# A nanobody against a plasmid stabilization protein

The site on this plasmid stabilization protein from Gammaproteobacteria mixes hydrophobic side chains with lysines and glutamates, across helices and strands. A binder has to cover the greasy parts without burying charges that have no partner. Every structure and binding effect here comes from computation, not measurement.

Target: MQIRYEKKLLKDIKKLNNDKLKQKLKTIFELFETQNTMETIQNIKKLKSHENYYRLKISDYRLGFHYQNNIITIIRILHRKDIYKKFP

Starting nanobody: QVQLVESGGGSVQAGGSLRLSCAASGYSIEDYIMAWFRQAPGKGDERVAVILPVLGAANYADSVKGRFTISQDNAKNTVYLQMNSLKPEDTALYYCASADPTSPTGEYENWGQGTQVTVSS

A model of the two together, with the target as the first chain:
């Protein structure tokens, strides 16, 4: 898969101060680029209200992304309480 | 102005190691995607490594996996390429580049001038 990032994601990452979360994100981003499918990554859910938008659970956080045509665009990393009103 | 300056190239025997540096000025590497490319004589450009410096997430071309490591020092606004177990096929002009992560084309817009790496058998 090809991986892309939105500027909002970069700002979200800079605000994180949780090293374990950052390490998990690093592993996930590296995996996305090398995998042929998202099925190797657990806890992915498709958004019914927006076509090709997904979220991935990482403890109390949610990674919001778009996936289409073998391109994954990572948009936000937000606490679960914020993701539904700020993502997409 | 935005500027990328490579250093650390040179000549080594096969099996040897080199470490390249790419110092950026005019912007923070944490806001960009940073990559190393190489161009061998008679061949097209190859992206050998890419990093997202805000997180340190990295990926590699198959030709260099397990031998090359991209890294960064955000305080020095610099990316590195550690090249181990070098082969004659690694002989090329190596150059760094940066891309806006939000660009719809994913094009690299800023390029260094390159540093030569020569690996002899």
């Amino acid at each position: 898969m090809q991986i892309r990032y939105e500027k909002k994601l970069l700002k979200d990452i800079k605000k994180l101060n949780n090293d374990k979360l950052k390490q998990k994100l690093k592993t996930i981003f590296e995996l996305f680029e090398t995998q042929n499918t998202m099925e190797t990554i657990q806890n992915i859910k498709k958004l019914k209200s927006h076509e090709n938008y997904y979220r991935l659970k990482i403890s109390d956080y949610r990674l919001g992304f778009h996936y289409q045509n073998n391109i994954i665009t990572i948009i936000r990393i937000l606490h679960r309480k914020d993701i539904y009103k700020k993502f997409p | 102005q935005v500027q990328l300056v490579e250093s650390g190239g040179g000549s080594v025997q096969a099996g040897g190691s080199l470490r390249l540096s790419c110092a950026a000025s005019g912007y923070s590497i944490e806001d960009y995607i940073m990559a190393w490319f190489r161009q061998a004589p008679g061949k097209g450009d190859e992206r050998v490594a890419v990093i997202l410096p805000v997180l340190g997430a990295a990926n590699y071309a198959d030709s260099v996996k397990g031998r090359f490591t991209i890294s960064q020092d955000n305080a020095k606004n610099t990316v590195y390429l550690q090249m181990n177990s070098l082969k004659p096929e690694d002989t090329a002009l190596y150059y760094c580049a940066s891309a806006d992560p939000t660009s719809p084309t994913g094009e690299y817009e800023n390029w260094g001038q390159g540093t030569q790496v020569t690996v002899s058998s």

Numbering is sequential along each chain and follows no antibody scheme. Mutations are always in the nanobody, and the residues named as their contacts belong to the target. Each step is compared with the baseline, the best design so far.

## CDR2 and the helical face

Step 1 combines L52D and A57L. Leu52 rests against the target's Tyr5 and Phe29, and Ala57 against Lys26. The variant is predicted to bind far worse, and no reliable pose emerges. A carboxylate beside aromatic rings may be costly to desolvate, though the larger residue at 57 could also interfere.

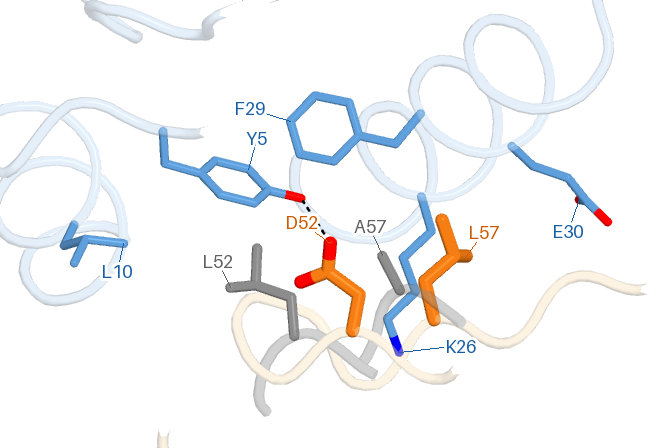
A57L and L52D near Tyr5, Lys26 and Phe29, with old side chains gray, new ones orange and target residues blue. In every panel, a dashed line is a polar contact in that particular model; the text follows the consensus of the predictions, so the two can differ.

Step 2 makes L55D and A58N. Leu55 lies among Lys22, Leu25, Lys26 and Phe29, while the backbone of Ala58 hydrogen-bonds to Glu30. The pair is expected to reduce affinity sharply, and the binder cannot be placed with confidence. The lysines might seem to invite an aspartate, but their hydrocarbon stems probably form part of a nonpolar pocket.

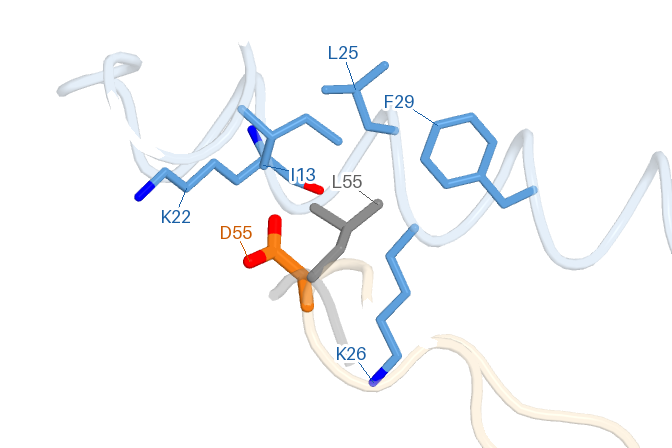
L55D among the target's Ile13, Lys22, Leu25, Lys26 and Phe29.

Step 3 introduces D31A, L55Q, A57I and G106N. Asp31 forms a salt bridge with Lys14, Leu55 and Ala57 both touch Lys26, and Gly106 has no lasting partner. Predicted binding is much worse, again without a dependable pose. The missing charge, the polar residue at 55 or the bulk at 57 could each contribute. The starting design remains the baseline.

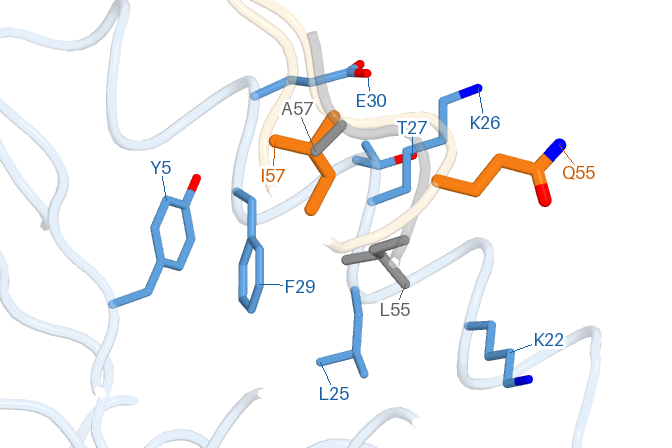
L55Q and A57I near Lys26 and Phe29, with the variant superimposed on the earlier pose.

## The loops around Tyr5 and the first strand

Step 4 puts aromatics into CDR3 with P101W and T102Y. Pro101 sits against Tyr5, and Thr102 against Glu6 and Lys7. Predicted affinity is essentially unchanged, so the baseline stands. Trp101 reaches Tyr5, Leu9, Leu10 and Ile13, while Tyr102 keeps only Lys7. Nanobody Val54 gains Leu10 but leaves Lys14, and Leu55 leaves Lys26, so gains and losses may cancel.

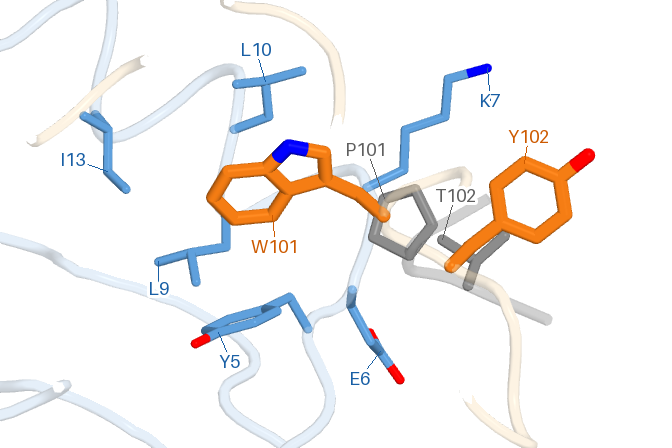
P101W and T102Y beside Tyr5, Lys7, Leu9, Leu10 and Ile13.

Step 5 pairs D31E, at the salt bridge to Lys14, with A57G, at the contact with Lys26. It is expected to enhance affinity, and both mutations are carried forward. Glu31 keeps the bridge, and Gly57 only grazes Lys26 and Glu30. In the nanobody, Pro53 now meets Tyr5 as Ile33 and Leu52 leave it, Leu52 reaches Glu33, and Asn59 bonds to the target's Glu30 backbone. Glycine may let CDR2 settle differently, though the longer acid could also help.

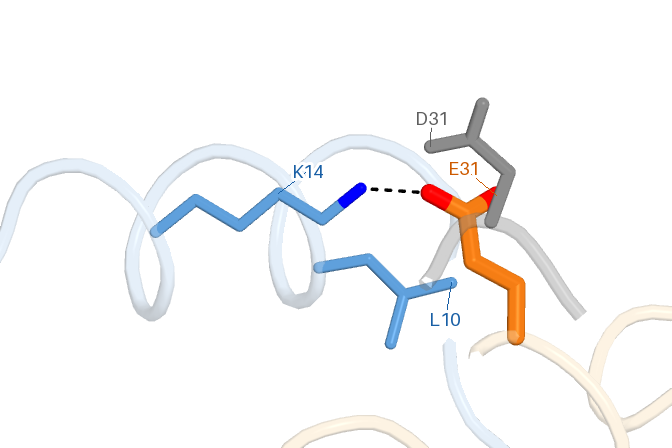
D31E with the target's Leu10 and Lys14.

Step 6 tries I33F and A58K. Ile33 only brushes the target's Ile3, and Ala58 holds Glu30 through its backbone. The result is predicted to bind better and becomes the baseline. Phe33 packs against Ile3, while Lys58 keeps the backbone bond without forming a salt bridge. Added packing or favorable charge near the target's glutamates may outweigh the losses, which include the bond from nanobody Pro104 to Arg4.

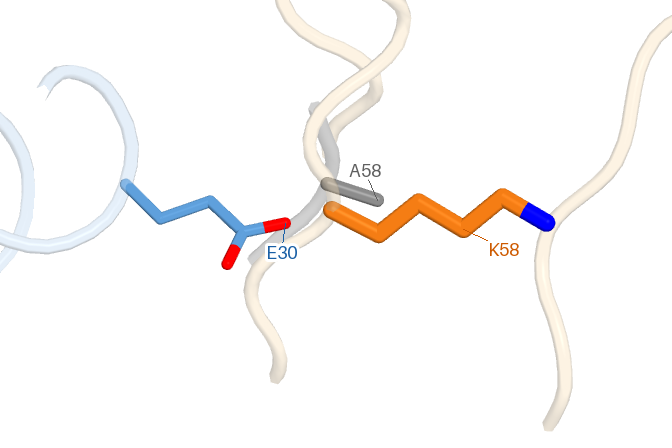
A58K beside the target's Glu30.

Step 7 brings Y32R, F33T, P101V and S103I. Tyr32 has no stable contact and Phe33 touches Ile3. Pro101 lies against Tyr5 and pairs with its backbone, while Ser103 makes a backbone hydrogen bond to Arg4. The set is expected to enhance affinity, and all of it joins the baseline. Val101 keeps the Tyr5 interactions and adds Leu10, Ile103 skims Ile3 and Arg4, and neither Arg32 nor Thr33 holds a steady contact. Nanobody Glu31 and Val54 also gain Leu10, and Val54 gains Tyr5. Fuller coverage of this hydrophobic patch is a plausible cause, but no single mutation can be credited.

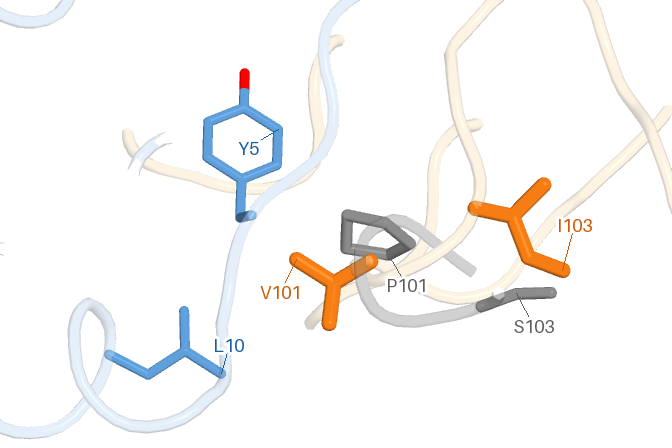
P101V and S103I with the target's Tyr5 and Leu10.

Step 8 makes E31D, T33I, K58T and P104V. Glu31 touches Leu10, Thr33 is free of the target, Lys58 has its backbone bond to Glu30, and Pro104 sits against Gln2, Arg4 and Ile71. A large drop in affinity is predicted. Asp31 bridges to Lys14, Ile33 grazes Tyr5, and Thr58 and Val104 preserve the old contacts. However, nanobody Val54 loses Tyr5 and Phe29, and Thr105 loses its bond to Gln2. The salt bridge apparently cannot offset this looser fit.

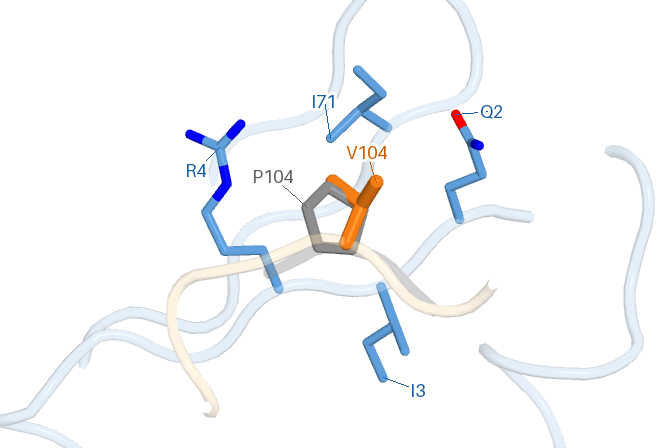
P104V against Gln2, Ile3, Arg4 and Ile71.

## The surface around Phe29 and Glu33

Step 9 applies L52D and G57N to the same baseline. Leu52 now packs against Phe29 and Glu33, and Gly57 lightly touches Lys26 and Glu30. This design is predicted to bind far worse. Asp52 hydrogen-bonds to Tyr5 and Asn57 to the Lys26 backbone, but both 52 and Val54 leave Phe29. The salt bridge from framework Arg47 to Glu33 also goes. New polar bonds seem a poor trade for covering the ring.

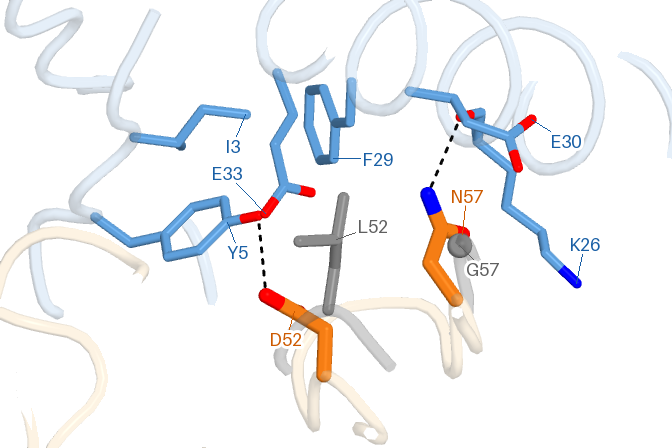
L52D and G57N near Tyr5, Lys26, Phe29 and Glu33.

Step 10 combines L52I, N59G, T105H and E107Y. Leu52 covers Phe29 and Glu33, while Asn59 hydrogen-bonds to Glu33 and the Glu30 backbone and touches Thr34. Thr105 bonds to Gln2 and Ile3 and packs against Ile3 and Glu33, and Glu107 grazes Gln2. Together the mutations are expected to reduce affinity greatly. Ile52 shifts to Tyr5, Gly59 merely brushes Thr34, and Tyr107 stays marginal. His105 keeps the backbone pairing with Ile3 and bonds to Glu33, which probably cannot replace the lost Phe29 packing and Asn59 bonds.

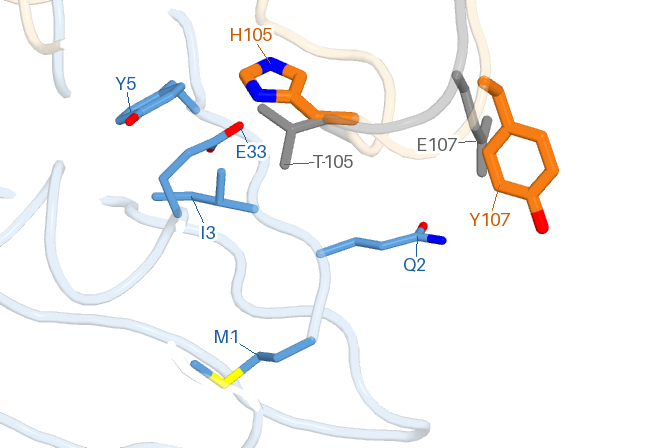
T105H and E107Y beside Gln2, Ile3, Tyr5 and Glu33.

Step 11 makes L55D and N59K. Leu55 occupies its pocket, which now includes Ile13, and Asn59 bonds to Glu30 and Glu33. Modelled binding is much worse, with no trustworthy pose. Both new charges look complementary to their surroundings, but that is unlikely to repay the loss of a buried leucine and well-placed hydrogen bonds.

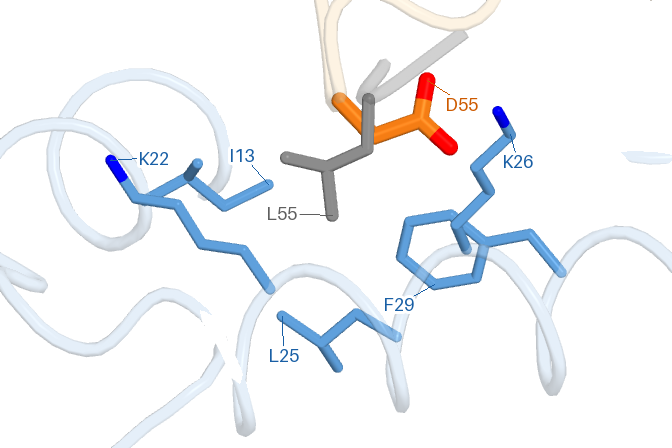
L55D with Ile13, Lys22, Leu25, Lys26 and Phe29.

In step 12, L52G removes the side chain on Phe29 and Glu33, and G56I adds one where glycine just reaches Lys26. The exchange is expected to reduce affinity steeply. Gly52 has no steady contact, and Ile56 lands on Tyr5, which nanobody Pro53 and Val54 lose. The nanobody's own Glu30 gains a bridge to Lys14, while Arg47 loses Glu33. The binder appears to shift, with the added bulk failing to substitute for leucine.

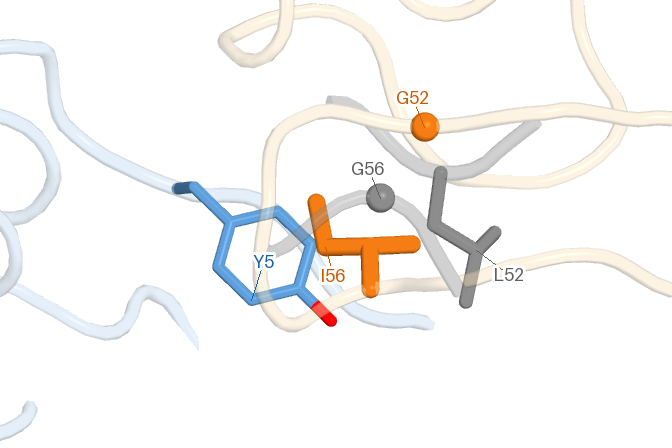
L52G and G56I near Tyr5, with the old binder superimposed on the new pose.

Step 13 trims two side chains with L52V and T105S. Leu52 touches Phe29 and Glu33, and Thr105 lies along Gln2 and Ile3 and touches Glu33. The variant is predicted to bind far worse. Ser105 retains the hydrogen bonds but not the Glu33 contact, and Val52 makes no lasting contact. Nanobody Pro53 loses Tyr5, Val54 loses Ile13 and Lys58 loses Glu30, suggesting that a shorter residue at 52 unsettles CDR2.

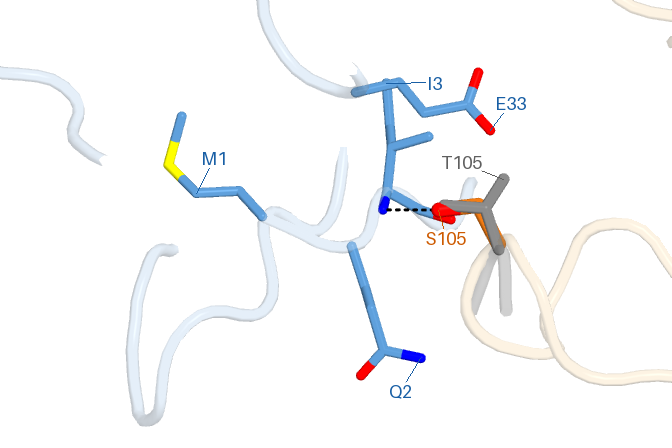
T105S beside Met1, Gln2, Ile3 and Glu33.

Step 14 changes both leucines that flank Phe29, with L52I and L55Q. Expected affinity falls sharply, and the complex has no credible pose. Glutamine puts a polar amide at a largely nonpolar site, and isoleucine branches closer to the backbone than leucine, so either may disturb the packing.

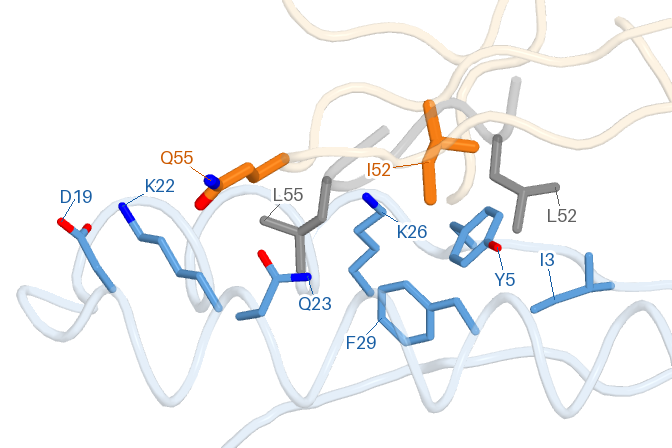
L55Q and L52I near Tyr5, Lys22, Lys26 and Phe29.

Step 15 uses L52T and T102S. Leu52 contacts Phe29 and Glu33, while Thr102 packs against Lys7 and has a backbone bond to Arg4. Much worse binding is predicted. Thr52 only skims Tyr5, and Ser102 keeps Arg4 but loses Lys7. Nanobody Glu31, Pro53 and Val54 give up Leu10, Tyr5 and Ile13, respectively, again suggesting that leucine helps seat its neighbors.

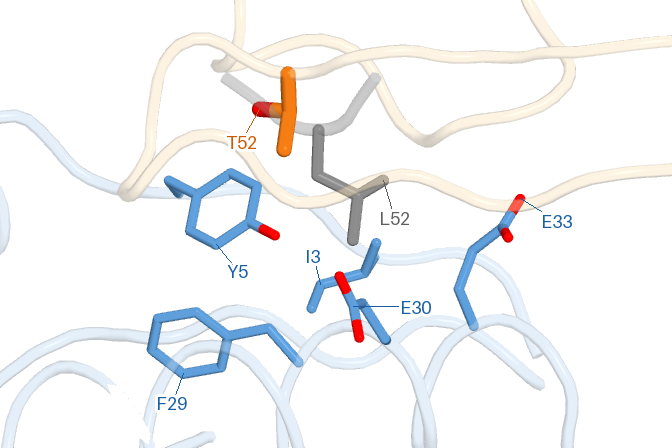
L52T among Ile3, Tyr5, Phe29, Glu30 and Glu33.

## CDR2 and the strand edge together

Step 16 introduces P53T, N59K, T102D and P104R. Pro53 touches Tyr5, Asn59 bonds to Glu30 and Glu33, Thr102 meets Arg4 and Lys7, and Pro104 rests on Gln2, Arg4 and Ile71. These are expected to reduce affinity greatly, and no convincing pose results. Removing the prolines may loosen both loops, and Arg104 could repel the target's Arg4, but the causes cannot be separated.

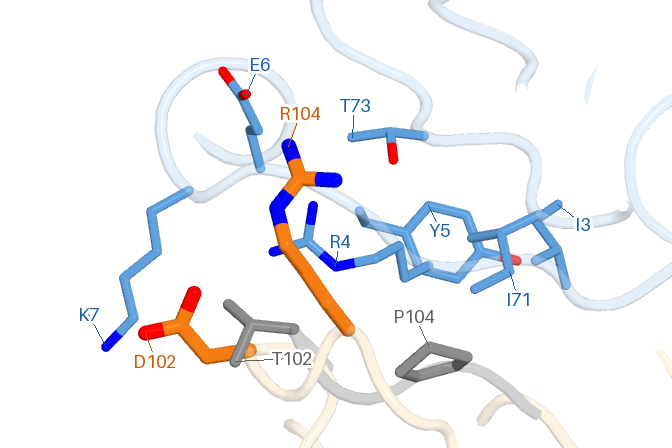
P104R and T102D near Arg4, Lys7 and Ile71, with the variant superimposed on the earlier pose.

## What the target wants

The best design is the baseline from step 7, which carries D31E, Y32R, I33T, A57G, A58K, P101V and S103I. It is predicted to bind far better than the start, with a confidently modelled interface.

Final nanobody: QVQLVESGGGSVQAGGSLRLSCAASGYSIEERTMAWFRQAPGKGDERVAVILPVLGGKNYADSVKGRFTISQDNAKNTVYLQMNSLKPEDTALYYCASADVTIPTGEYENWGQGTQVTVSS

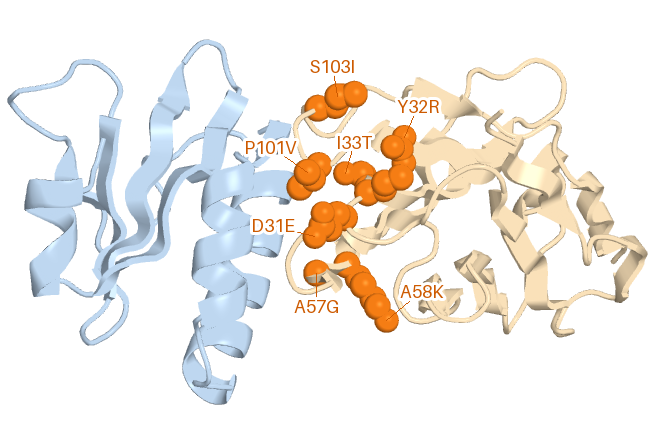
The final complex, with the target pale blue, the binder pale orange and side chains that differ from the start as orange spheres.

The predictions favor a hydrophobic CDR2 over the target's Tyr5, Leu10, Ile13, Leu25 and Phe29, built from Leu52, Pro53, Val54 and Leu55. Every variant that replaces either leucine is predicted to bind far worse, although each carries other mutations too. Glycine appears to suit position 57.

In CDR3, the models favor Val101 over Tyr5 and Leu10, Pro104 against Gln2, Arg4 and Ile71, and backbone hydrogen bonds from Val101, Thr102 and Thr105 to the target's first strand. At the rim, they favor nanobody Arg47 paired with Glu33, and Asn59 bonded to Glu30 and Glu33.

The predictions argue against polar residues at 55, shorter or beta-branched ones at 52, and giving up hydrophobic packing for a charge that merely looks complementary.